# Reading a nanobody interface on TorD

A glutamate projects from a helix near the start of the target chain, offering a charged group for hydrogen bonding among nonpolar neighbours. The target is the cytoplasmic chaperone TorD from Enterobacterales, possibly just one domain of it, and the binder is a 122-residue nanobody. All structures here were modelled, so every effect on binding is a prediction, not a measurement.

Target sequence: MGKPMTTELSALKEAIALAGSQSELARRISKLTCTNVKQQQVWNWVNRSQKTPSKHVIAIESVTGVSRSKLRPDLYPS

Starting nanobody: QVQLVESGGGSVQPGESLRLSCQASGRLDSLYAIAWYRQAPGKQRELVARIGISGGTIYGDSAWGRFTISRDNTRNTVYLQMTSLNVEDTAVYYCNGLGYLSPNSPDLEEYWGRGTQVTVSS

Numbering runs sequentially along each chain, without an antibody scheme. The nanobody's three binding loops, CDR1 to CDR3, initially gathered around that glutamate, Glu14, and the target's nearby Lys13, Ala17 and Leu18. Each variant was compared with the parent, meaning the best design up to that point.

## 1. Position 33

A33W came out far behind in the prediction. In the parent, Ala33 of CDR1 rested against the target's Ala17, whereas the variant could not be placed reliably. A gap suited to a methyl group probably had no room for an indole ring.

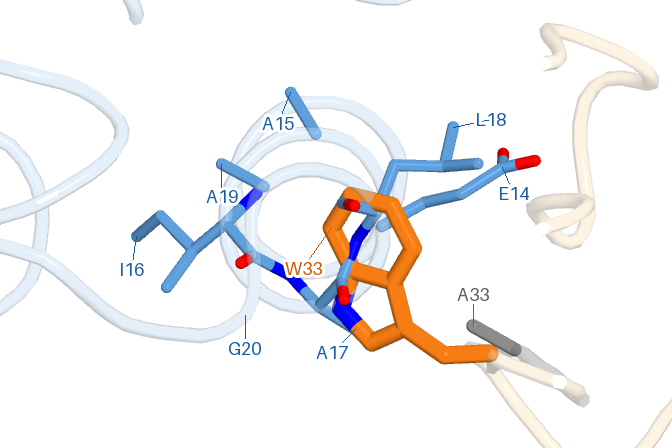
A33W overlaid on the parent's pose near target Ala17 and Leu18, with the old side chain gray, the new one orange and target residues blue. The close-ups each come from a single predicted structure, whose polar contacts are dashed; the description keeps to bonds found in a majority of the models.

## 2. Position 57

T57S left the modelled interaction about as strong as before, and was not kept. Thr57 in CDR2 had only grazed the target's Leu18 and Thr64. Serine formed a backbone-to-backbone hydrogen bond with Thr64, but the binder's Ser105 lost its bond to target Lys13. The two effects may have cancelled.

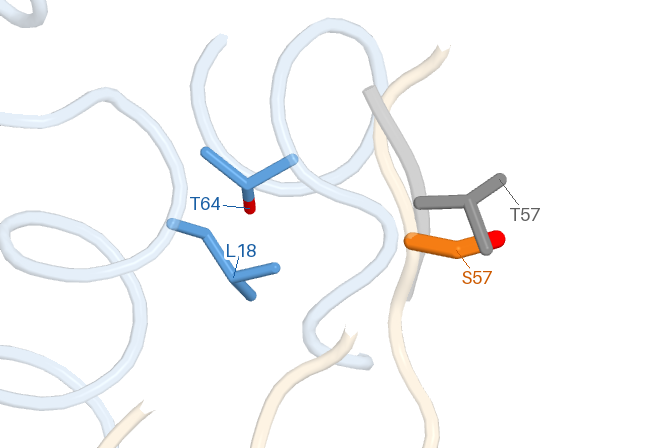
T57S beside target Leu18 and Thr64.

## 3. Position 54

S54N was predicted to destabilize the complex severely. Ser54 in CDR2 had bonded to target Glu14 through both backbone and side chain, while touching Lys70. With asparagine, no dependable arrangement emerged. Although also polar, its longer amide may not have fitted where a short hydroxyl did.

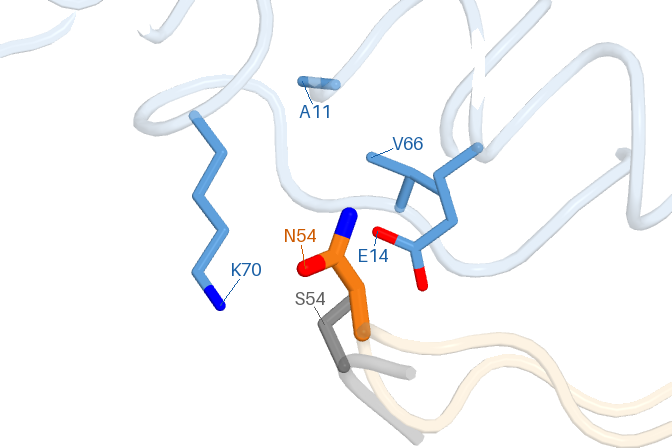
S54N overlaid on the parent's pose near target Glu14 and Lys70.

## 4. Position 52

With G52Y, the modelled interaction became much weaker. Gly52 in CDR2 had just brushed the target's Glu14 and Leu18, and the tyrosine variant had no convincing placement. A glycine with few contacts can still matter, because having no side chain lets a loop approach closely.

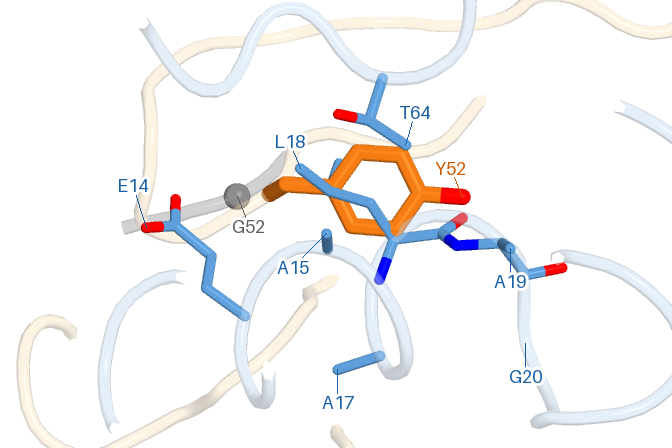
G52Y overlaid on the parent's pose near target Glu14 and Leu18.

## 5. Position 104

N104W came out ahead in the prediction and became the parent. Asn104 in CDR3 had lightly touched the target's Gly2, Lys3 and Lys13, while tryptophan made no consistent contact. Elsewhere, the binder's Thr57 gained a backbone bond with target Thr64. Local contacts did not explain the gain, so the effect may have been indirect.

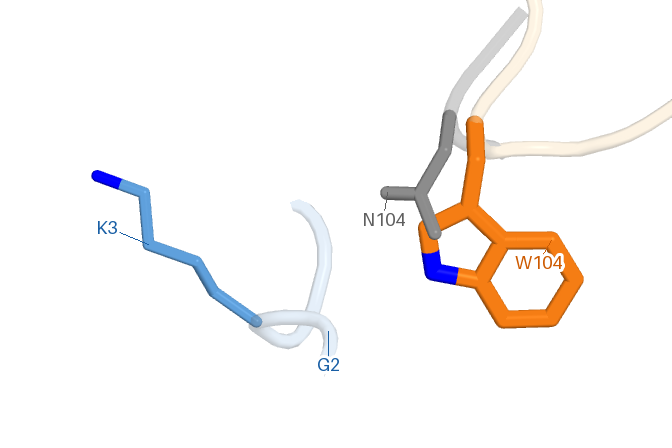
N104W beside target Gly2 and Lys3.

## 6. Position 52

G52N fell far behind the parent in the prediction. Where glycine had skimmed target Glu14 and Leu18, asparagine left the binding geometry uncertain. Even a medium-sized polar side chain seemed too much for this space.

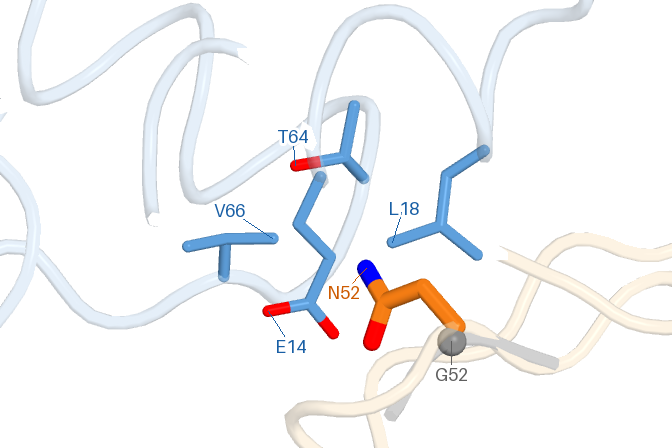
G52N overlaid on the parent's pose near target Glu14, Leu18 and Thr64.

## 7. Position 52

For G52W, the prediction was a strongly destabilized complex. Glycine's light contact with target Glu14 and Leu18 gave way to a model with no trustworthy fit. Tryptophan can cover a leucine well, but here it probably held the loop away from the helix.

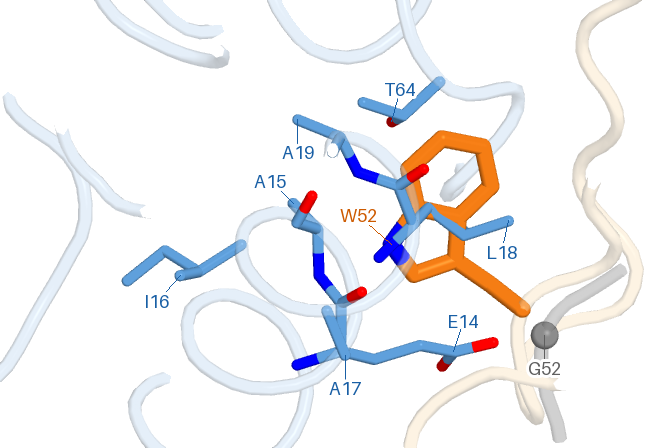
G52W overlaid on the parent's pose near target Glu14, Ala17 and Leu18.

## 8. Position 104

W104S weakened the modelled interaction, so tryptophan stayed. Serine grazed target Lys13, where tryptophan had lacked a lasting partner, and the bond between binder Thr57 and target Thr64 disappeared. That bond had also been absent with asparagine, suggesting that the large ring influenced how the whole nanobody sat.

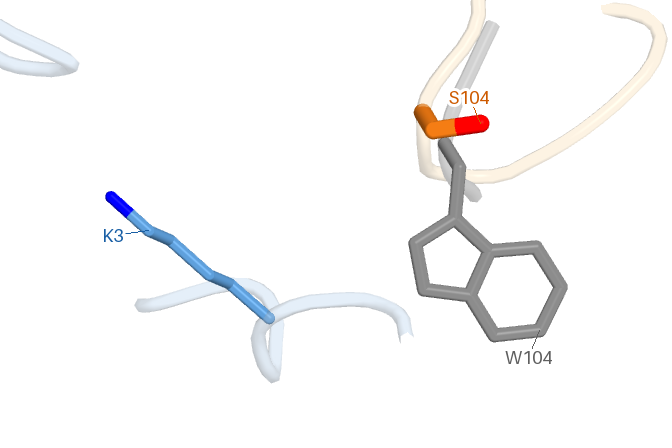
W104S beside target Lys3.

## 9. Position 52

G52S came out behind in the prediction, though by less than the bulkier replacements. Unlike glycine, serine hydrogen-bonded to target Glu14 and packed against Glu14 and Leu18. The binder's Pro106 also gained a backbone bond to target Gln22 and contact with Val46.

However, three CDR2 interactions vanished: Ile53's backbone bond to Glu14, Ser54's contact with Lys70 and Thr57's bond to Thr64. Even this small side chain apparently displaced the loop, costing more than it added.

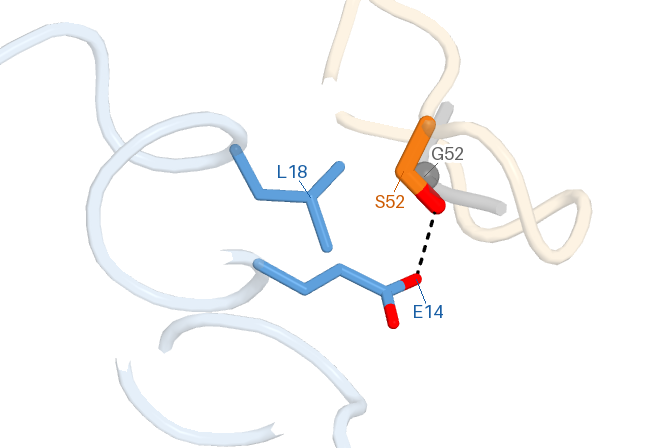
G52S beside target Glu14 and Leu18.

## 10. Position 100

Y100V made the modelled interaction far weaker. Tyr100 in CDR3 had lain against target Lys13 and hydrogen-bonded to its backbone, but the valine variant found no reliable seat. Valine lacks both the hydroxyl and the broad ring suited to a lysine's hydrocarbon stem, and either loss could have mattered.

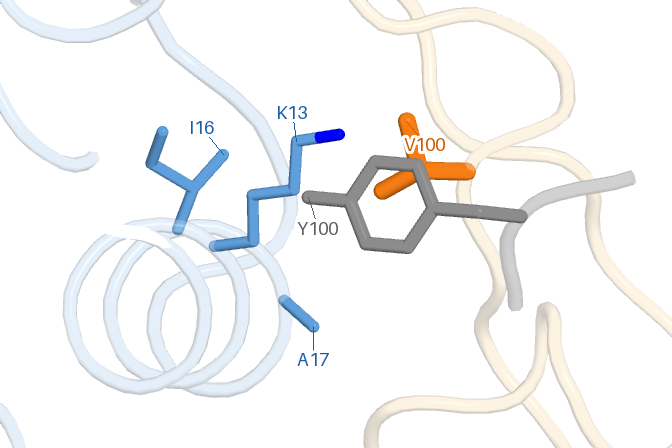
Y100V beside target Lys13, Ile16 and Ala17.

## 11. Position 53

I53P was predicted to destabilize the complex greatly. Proline still touched target Glu14, as Ile53 had, but the backbone hydrogen bond from this CDR2 position was gone. Proline has no backbone NH to offer a carboxylate, which probably explains much of the loss.

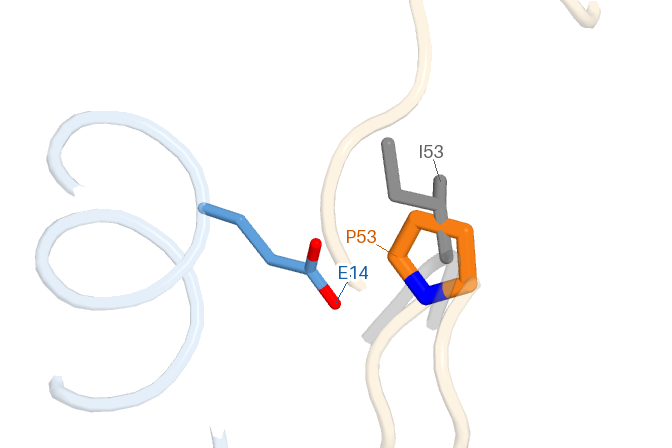
I53P beside target Glu14.

## 12. Position 55

In the prediction, G55P trailed the parent by a wide margin. Gly55 had made only glancing contact with target Glu14, and the proline variant could not be positioned with confidence. Its rigid ring may have prevented the turn that CDR2 made around the glutamate.

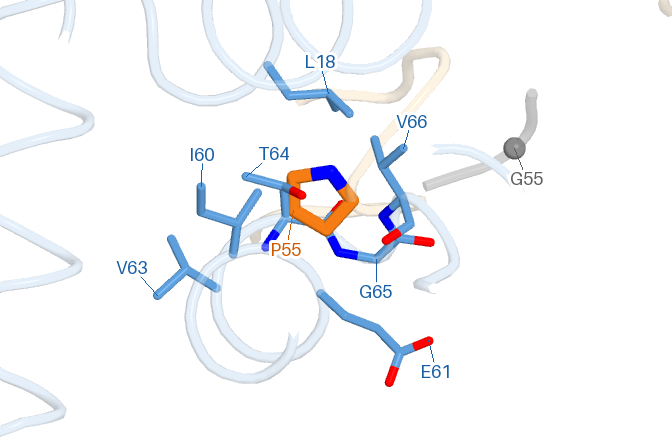
G55P overlaid on the parent's pose near target Leu18, Thr64 and Val66.

## 13. Position 50

R50S strengthened the modelled interaction and was carried forward alongside N104W. In the parent, Arg50 of CDR2 had bonded to the backbones of target Leu18 and Ala19 and packed against Leu18. Serine kept both Leu18 interactions and gave up the Ala19 bond. Meanwhile, the binder's Ala33 gained contact with Leu18, and its Ile58 with Ala19. Removing the long arginine plausibly let these nonpolar surfaces settle closer together.

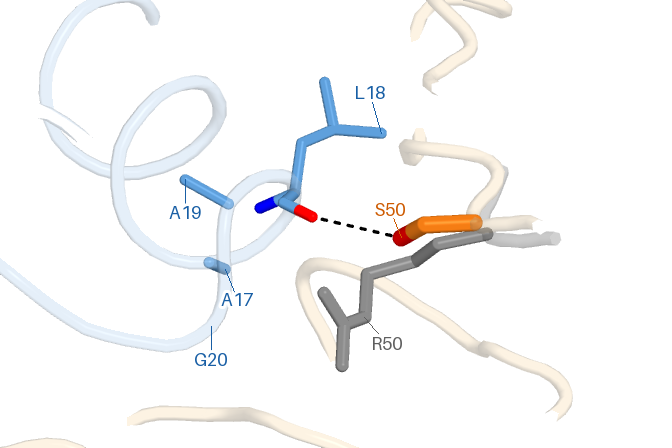
R50S beside target Leu18 and Ala19.

## 14. Position 52

G52R was predicted to weaken binding sharply. Glycine had sat lightly against target Glu14 and Leu18, while arginine yielded no credible docking arrangement. No salt bridge with Glu14 could be established, and crowding again seemed the likeliest cause.

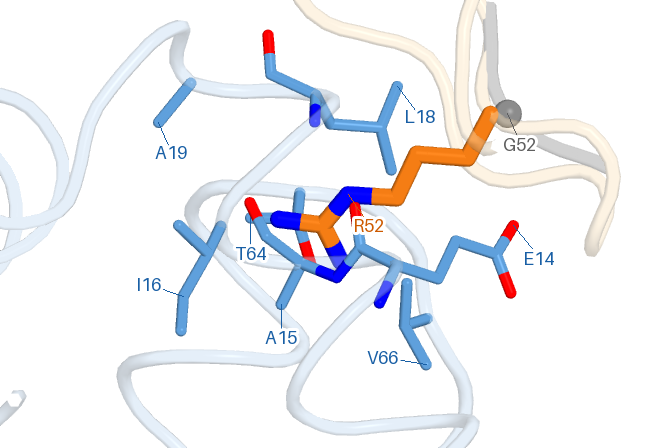
G52R overlaid on the parent's pose near target Glu14, Leu18 and Thr64.

## 15. Position 106

P106V was predicted to stabilize the complex, and joined the two changes already in the parent. Pro106 in CDR3 had rested on the target's polar Asn47, whereas valine packed against Val46. This better hydrophobic match may account for the gain, although freeing the backbone from proline could also have helped.

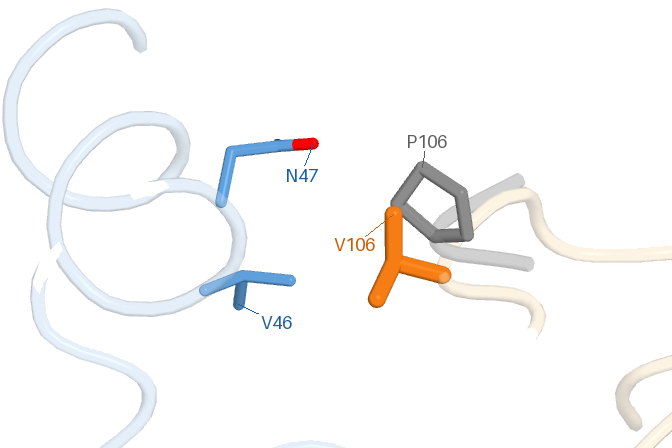
P106V beside target Val46 and Asn47.

## 16. Position 54

S54T came out about level in the prediction, so serine remained. Threonine preserved both hydrogen bonds to target Glu14 and the Lys70 contact, and added packing against Glu14. Elsewhere, the binder's Trp104 lost a contact it had by then made with target Gly2, and Leu108 lost its contact with Ile16. Together with S54N, this suggested that the position needed a short hydroxyl side chain.

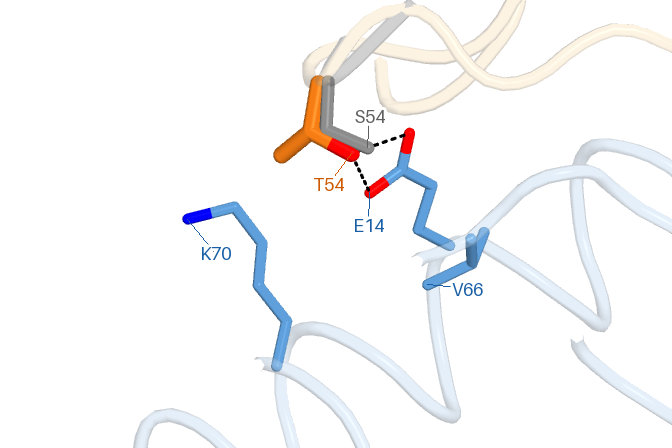
S54T beside target Glu14, Val66 and Lys70.

## The resulting design

The best design combined R50S, N104W and P106V, and came out far ahead of the starting nanobody in the prediction, with a confidently modelled interface.

Final sequence: QVQLVESGGGSVQPGESLRLSCQASGRLDSLYAIAWYRQAPGKQRELVASIGISGGTIYGDSAWGRFTISRDNTRNTVYLQMTSLNVEDTAVYYCNGLGYLSPWSVDLEEYWGRGTQVTVSS

In this model, Trp104 lay against the target's Met1, Gly2 and Lys3 and hydrogen-bonded to the backbones of the latter two, contacts not established when it was introduced.

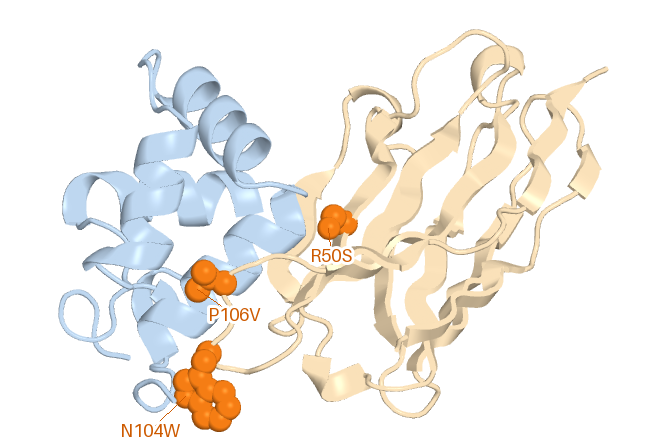
The whole final complex, with the target pale blue, the binder pale orange and side chains that differ from the start as orange spheres.

## What this target wants from a binder

The predictions favor a CDR2 fitted closely around target Glu14, with glycines at binder positions 52 and 55, a backbone NH at 53 and serine or threonine at 54. Around target Ala17, Leu18 and Ala19, they favor small residues at binder positions 33 and 50, with nonpolar packing from Ile58, Leu98 and Leu108, three positions that were never varied.

In CDR3, they favor tyrosine at 100 against target Lys13, tryptophan at 104 near the target's N-terminus, and valine at 106 against Val46. They argue against any of the tested side chains at 52, great bulk at 33, proline at 53 or 55, asparagine at 54 and valine at 100.